Substitutions in a nanobody against a STAS domain

The starting design was a nanobody modelled against the helices and adjoining loops of a STAS domain-containing protein. All structures were computed, and every statement about binding came from a prediction of the interface rather than a measurement.

Target sequence: MSTTTEPHDRGSRPAEFEAAGEVVRVRAPGDHLDARTAGQLVAPVAAAPPGATVVVDLSAVTHLSLEAAGTLMTLTRHCQAEGRTLRVAASDSARRKLALLGLDAVLPLQPPD

Starting nanobody: QVQLQESGGGLVQAGGSLRLSCAASGNYPDIEYMGWYRQAPGKEREFVAGIFGDWTFSADSVKGRFTISRDNAKNTVYLQMNSLKPEDTAVYYCAAAEPSESEFYWGQGTQVTVSS

Folding the sequences together gives this model.
């Protein structure tokens, strides 16, 4: 009956599953990815079907905190352990921050459009 | 302000090993990220290895040869460099970042020279 709610960002729908489709997209809720907003990505990614490709869409993100980068690393490891492929679509600015941290070598970034 | 002090650089023959150290000191808050970078003559500075919380990671060019680690007393990181090659010759810089900061603190660098 009652559901736990996080403060309101509707940039992505809750858990968008595609039956057998291979791809589940999880969009960041805004242009800043910090500890709180990165935490909003966890449940939709975890709810993706086993074996699905999950695309975490950060294409609108222009500011990315260190804590958010840590969350992305954790999500990547969890997807690997559960047989899901994770991909990250990042803006130019998010890519630059991740590259500065050396995380472009660890995170499965999609090529830029 | 955070001050970073690198040590352990020097001249070594190919196939040899070196261990770099980087200690953070000064009036410092919680340091979350520390990493090693290098710059060879005429090239841009490049990432070598980093440690973020409990996670370690390294560039593909050094994976399996270089290992980053952190002292449990924190704010000190090491770079163990094995199977060194002449192309590893560079000035090695230590960097550190706080969780909320967008800029790194940088050390002054330590020279590593690998002779063939």
């Amino acid at each position: 009956m009652s559901t736990t709610t996080e403060p309101h960002d509707r940039g992505s729908r809750p858990a968008e599953f595609e039956a057998a489709g291979e791809v589940v997209r999880v969009r960041a809720p805004g242009d800043h990815l910090d500890a709180r907003t990165a935490g909003q990505l966890v449940a939709p990614v975890a709810a993706a079907p086993p074996g699905a490709t999950v695309v975490v869409d950060l294409s609108a993100v222009t500011h990315l905190s260190l804590e958010a980068a840590g969350t992305l690393m954790t999500l990547t490891r969890h997807c690997q352990a559960e047989g899901r492929t994770l991909r990250v679509a990042a803006s130019d600015s998010a890519r630059r921050k991740l590259a500065l941290l050396g995380l472009d070598a660890v995170l499965p970034l999609q090529p830029p459009d | 302000q955070v001050q970073l002090q690198e040590s352990g650089g020097g001249l070594v023959q190919a196939g040899g090993s070196l261990r770099l150290s980087c200690a953070a000191s000064g009036n410092y808050p919680d340091i979350e990220y520390m990493g090693w970078y290098r710059q060879a003559p005429g090239k841009e500075r490049e990432f070598v290895a980093g440690i973020f919380g409990d996670w370690t990671f390294s560039a593909d060019s050094v994976k399996g040869r270089f290992t980053i680690s952190r002292d449990n007393a924190k704010n000190t990181v090491y770079l163990q460099m094995n199977s060194l090659k002449p192309e590893d010759t560079a000035v090695y810089y230590c960097a550190a970042a706080e969780p909320s900061e967008s800029e790194f603190y940088w050390g002054q660098g330590t020279q590593v020279t690998v002779s063939s």

Residues were numbered sequentially along each chain, not by an antibody scheme. The nanobody's CDR1 lay against target L66 and L101, and CDR3 met L100 and L101. Three aromatic CDR2 residues, F52, W55 and F57, covered a surface that included target G70, M73 and L103. From the framework, Y37 hydrogen-bonded to the backbone of target L100, and F47 rested on L101 and G102.

Trial 1 made Y33→D + E101→F + F104→Y in the nanobody. Y33 had contacted target L66 and hydrogen-bonded to the L101 backbone, E101 had grazed target K97, and F104 had covered target L100 and L101. The variant ranked lower than the start. It could not be placed reliably, so no contacts explained the loss.

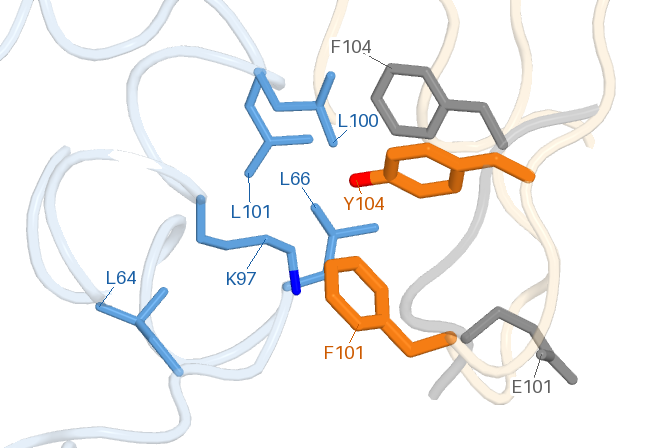
E101→F + F104→Y laid onto the earlier pose, with old side chains gray, new ones orange, and target residues including K97, L100 and L101 blue. Dashes in these pictures mark polar contacts in a single prediction; only those that persist from model to model count as bonds in the text.

Trial 2 made F104→L alone, replacing the ring against target L100 and L101. It was predicted to bind better and became the working design. Leucine kept only the L100 contact, suggesting that a smaller hydrophobic side chain sufficed here.

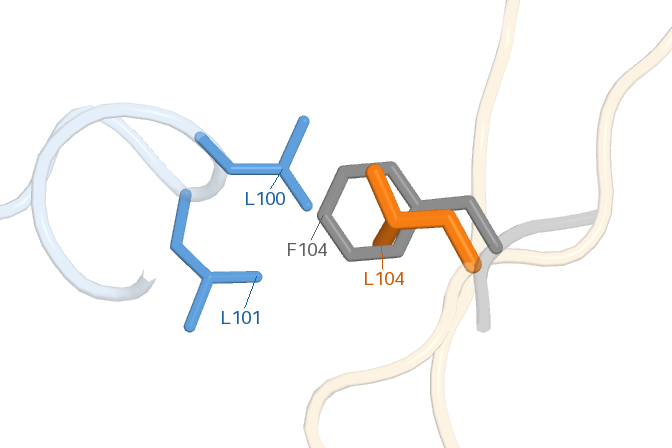
F104→L beside target L100 and L101.

Trial 3 combined F57→W + S100→R + L104→Y. On the target, F57 had touched G102, L103 and V106, S100 had brushed S65, and L104 had met L100. The combination ranked lower. W57 gained a hydrogen bond to the target L101 backbone while binder Y33 lost its own. Added bulk may have hurt, but no single substitution could be blamed.

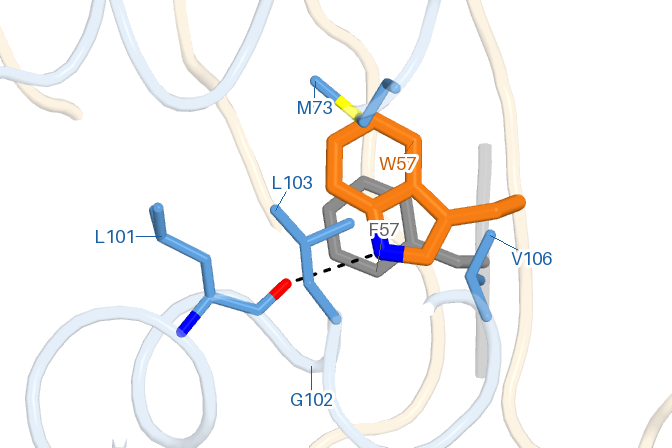
F57→W among target M73, L101, L103 and V106.

Trial 4 made F57→Y, adding a hydroxyl to the ring beside target G102, L103 and V106. Predicted binding tightened, and the substitution was kept. Tyrosine retained those contacts, reached target M73 and hydrogen-bonded to the L101 backbone, although binder Y33 again lost its bond. Tyrosine probably suited a hydrophobic patch bordered by exposed backbone.

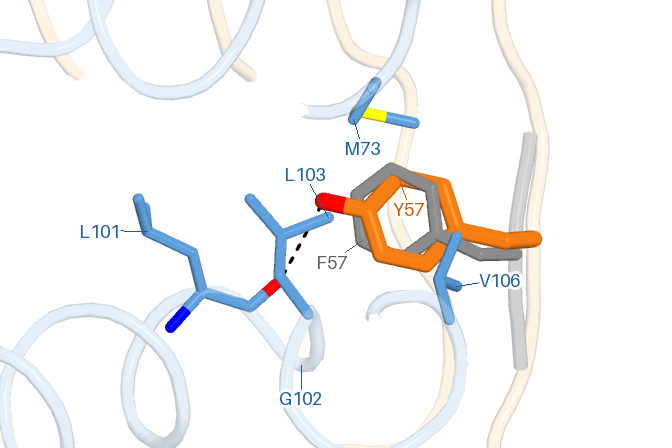
F57→Y among target M73, L101, G102, L103 and V106.

Trial 5 paired Y57→I + L104→Y, altering that bonded ring and the leucine against target L100. The pair ranked far lower and gave no dependable pose. Losing the ring and hydroxyl at 57 was a plausible but unisolated cause.

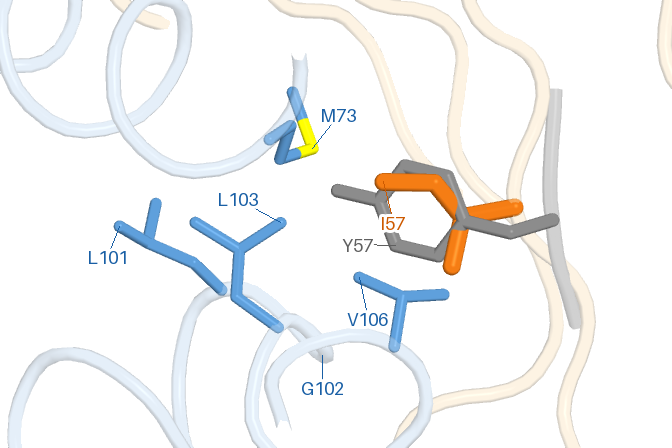
Y57→I with target M73, L101, L103 and V106.

Trial 6 made Y33→V where tyrosine had spanned target L66 and L101. The variant was predicted to bind far more weakly. Valine touched only L66, and CDR2 lost contacts with target T74 and V106. A short, branched side chain apparently could not stand in for the ring.

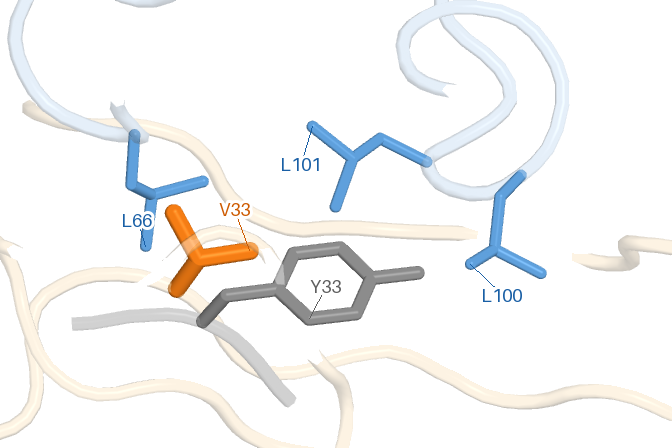
Y33→V near target L66, L100 and L101.

Trial 7 introduced E32→V + Y33→F + W55→F. E32 had touched target L66, Y33 target L66 and L101, and W55 target M73, T74 and R77. The ranking was essentially unchanged, and the working design stayed. V32 and F55 preserved the old contacts, while F33 kept L101. Retaining aromatic rings may have made the set tolerable.

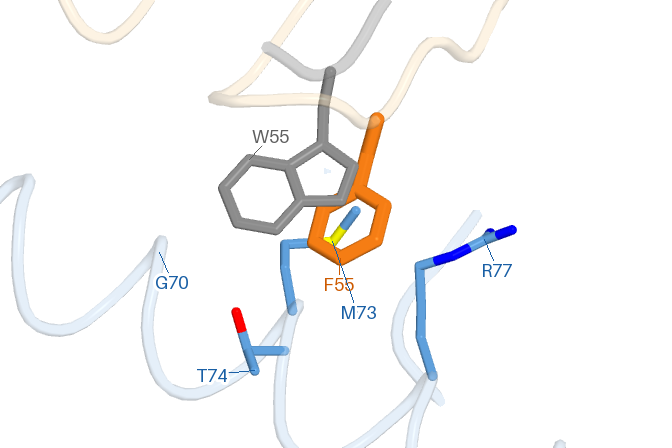
W55→F against target G70, M73, T74 and R77.

Trial 8 changed CDR2 with F52→L + W55→Y + Y57→D. These rings had together covered the target helix from L66 to R77 and the loop around L103. The result ranked far lower. No trustworthy pose emerged, though a charged aspartate would be expected to suit this hydrophobic surface poorly.

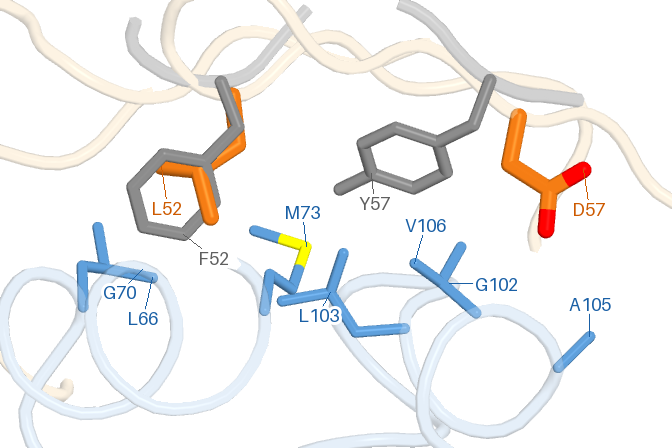
F52→L + Y57→D with target L66, M73, L103 and V106.

Trial 9 made E32→Y + S58→Y. E32 had leaned on target L66, whereas S58 had lacked a steady partner. This variant ranked higher, and both substitutions were carried forward. Y32 contacted target L66 and E67, Y58 skimmed target V106, and binder Y33 regained its hydrogen bond. Replacing an acid near E67 with a ring may have helped, although neither substitution was tested alone.

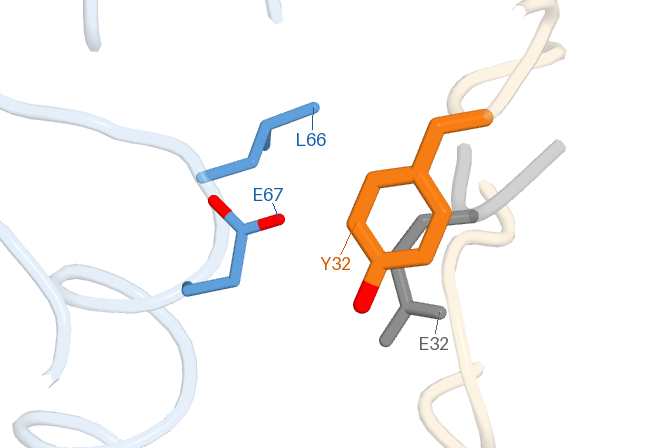
E32→Y beside target L66 and E67.

Trial 10 made Y33→L, replacing the ring that touched target L66 and L101 and bonded to the latter's backbone. It was predicted to bind worse. Leucine held only L66, and new backbone bonds from binder P99 did not compensate. As with valine, hydrophobicity alone seemed insufficient.

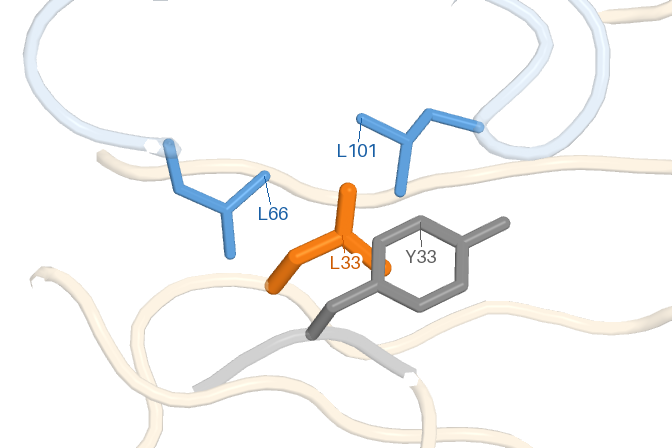
Y33→L beside target L66 and L101.

Trial 11 combined Y32→F + E101→N. Y32 had touched target L66 and E67. Binder E101, although near the like-charged target E67, had bonded to the L66 backbone and formed a salt bridge with K97. The variant ranked lower. F32 lost E67, and N101 only brushed target S65 and L66, so either loss could have mattered.

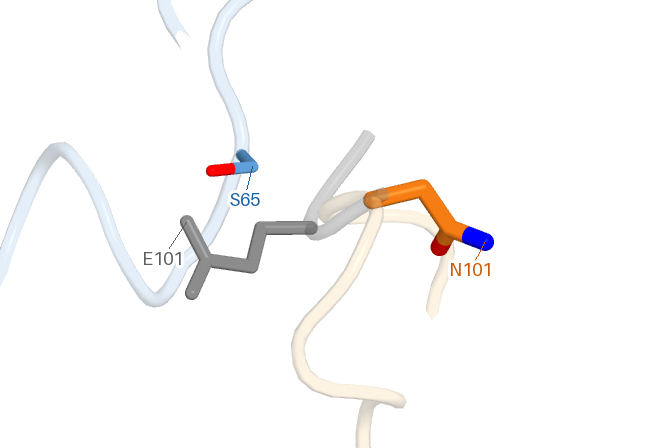
E101→N near target S65, with the old binder laid onto the new pose.

Trial 12 made Y57→N, removing the ring that lay among target M73, G102, L103 and V106. Predicted binding was far weaker. The pose shifted, and asparagine bonded to the backbone of target G102 instead of L101. A hydrogen bond apparently could not replace the lost hydrophobic contacts.

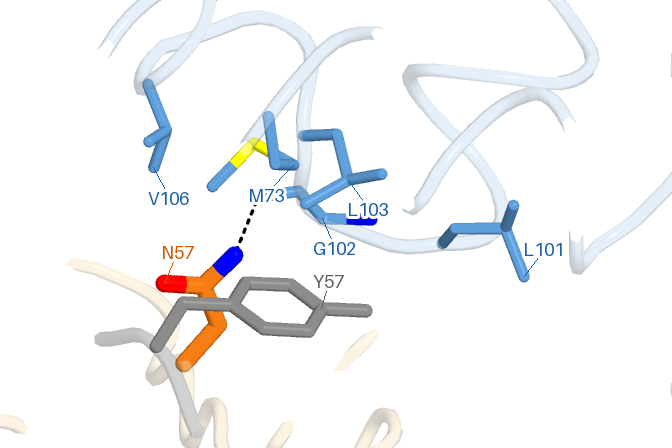
Y57→N with target M73, L101, G102, L103 and V106.

Trial 13 paired Y57→L + S100→K, changing the same ring and a serine that had grazed target K97. It ranked lower. Leucine kept target L103 and V106 but lost M73, G102 and the hydrogen bond. Those losses may have outweighed a new salt bridge from K100 to target E67.

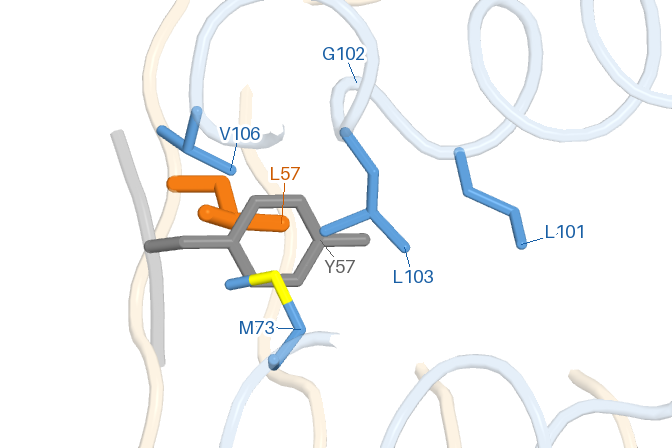
Y57→L with target M73, L103 and V106.

Trial 14 made E101→R, reversing the charge that had paired with target K97. The variant was predicted to bind far worse. Arginine lost the salt bridge and backbone bond and scarcely reached target L66. Repulsion from K97 probably added to the cost.

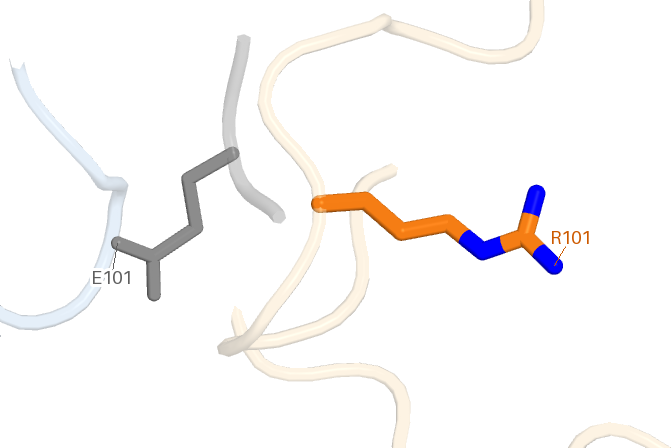
E101→R, with the old binder laid onto the new pose and no target residue close enough to draw.

Trial 15 introduced P29→S + S100→D + E101→G. P29 had made no steady contact, S100 had brushed target K97, and E101 had engaged target L66 and K97. The set ranked higher and became the working design. S29 stayed free, D100 lay loosely by target L64, S65, L66 and K97, and the G101 backbone bonded to K97. Binder P99 gained a backbone bond to target L66, while Y33 lost its bond. Glycine may have let the loop settle while aspartate kept a negative charge near K97, but their effects were not separated.

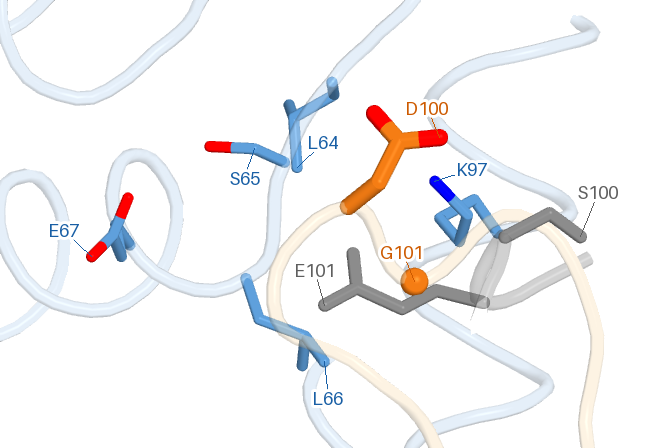
S100→D + E101→G near target S65, L66, E67 and K97.

Trial 16 made Y28→F + Y33→L + W55→F. Y28 had lacked a steady contact, Y33 had touched target L66 and L101, and W55 target M73, T74 and R77. The variant ranked far lower. L33 kept both partners, F55 traded T74 for G70, and binder F52 lost target L66. These modest changes did not explain the size of the drop, though Y33→L had already hurt alone.

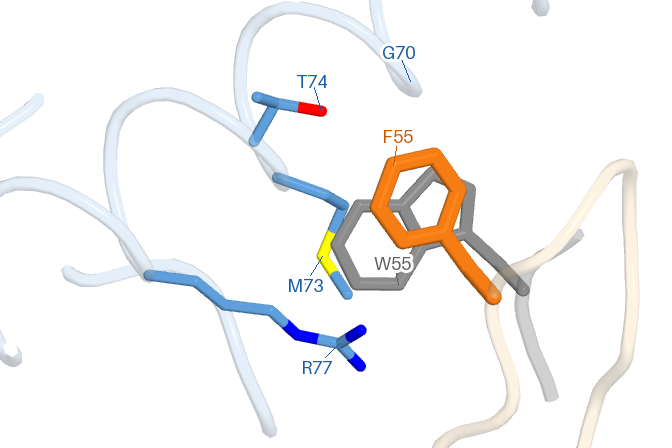
W55→F beside target G70, M73, T74 and R77.

Trial 17 combined Y32→H + F52→M + D100→N. Y32 had met target L66 and E67, F52 had covered target L66, G70, M73 and L103, and D100 had lain near target K97. It was predicted to bind far more weakly. H32 lost E67, M52 gave up G70 and M73 while gaining A69, and N100 merely grazed E67. Reduced aromatic coverage and the lost charge may both have contributed.

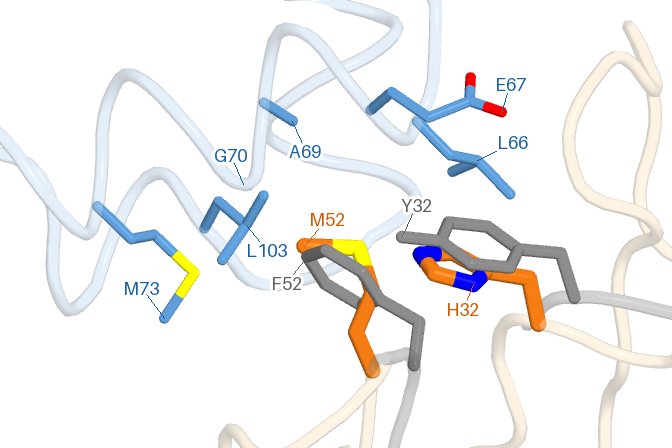
Y32→H + F52→M with target L66, E67, G70, M73 and L103.

The best design came from trial 15 and ranked far higher than the start, with a confidently predicted interface. It carried P29→S + E32→Y + F57→Y + S58→Y + S100→D + E101→G + F104→L.

Final nanobody: QVQLQESGGGLVQAGGSLRLSCAASGNYSDIYYMGWYRQAPGKEREFVAGIFGDWTYYADSVKGRFTISRDNAKNTVYLQMNSLKPEDTAVYYCAAAEPDGSELYWGQGTQVTVSS

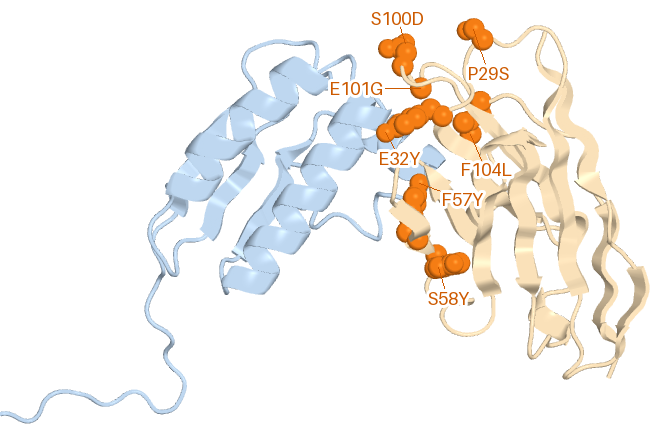
The final complex, with the target pale blue, the binder pale orange and side chains that differed from the start as orange spheres.

Against this target, the predictions favored aromatic binder residues over the hydrophobic surface formed by L66, M73, L101 and L103. The clearest preferences were a ring at binder position 33 and tyrosine at 57, which combined hydrophobic contact with a hydrogen bond to the target backbone. Binder Y32, F52 and W55 extended that coverage, though they were changed only in combinations, and framework Y37 and F47 supported it. In CDR3, the predictions preferred leucine to phenylalanine at 104 and favored an acidic residue near target K97, with glycine at 101 accepted alongside aspartate at 100. They disfavored aliphatic side chains at 33, a small polar residue at 57 and a positive charge at 101.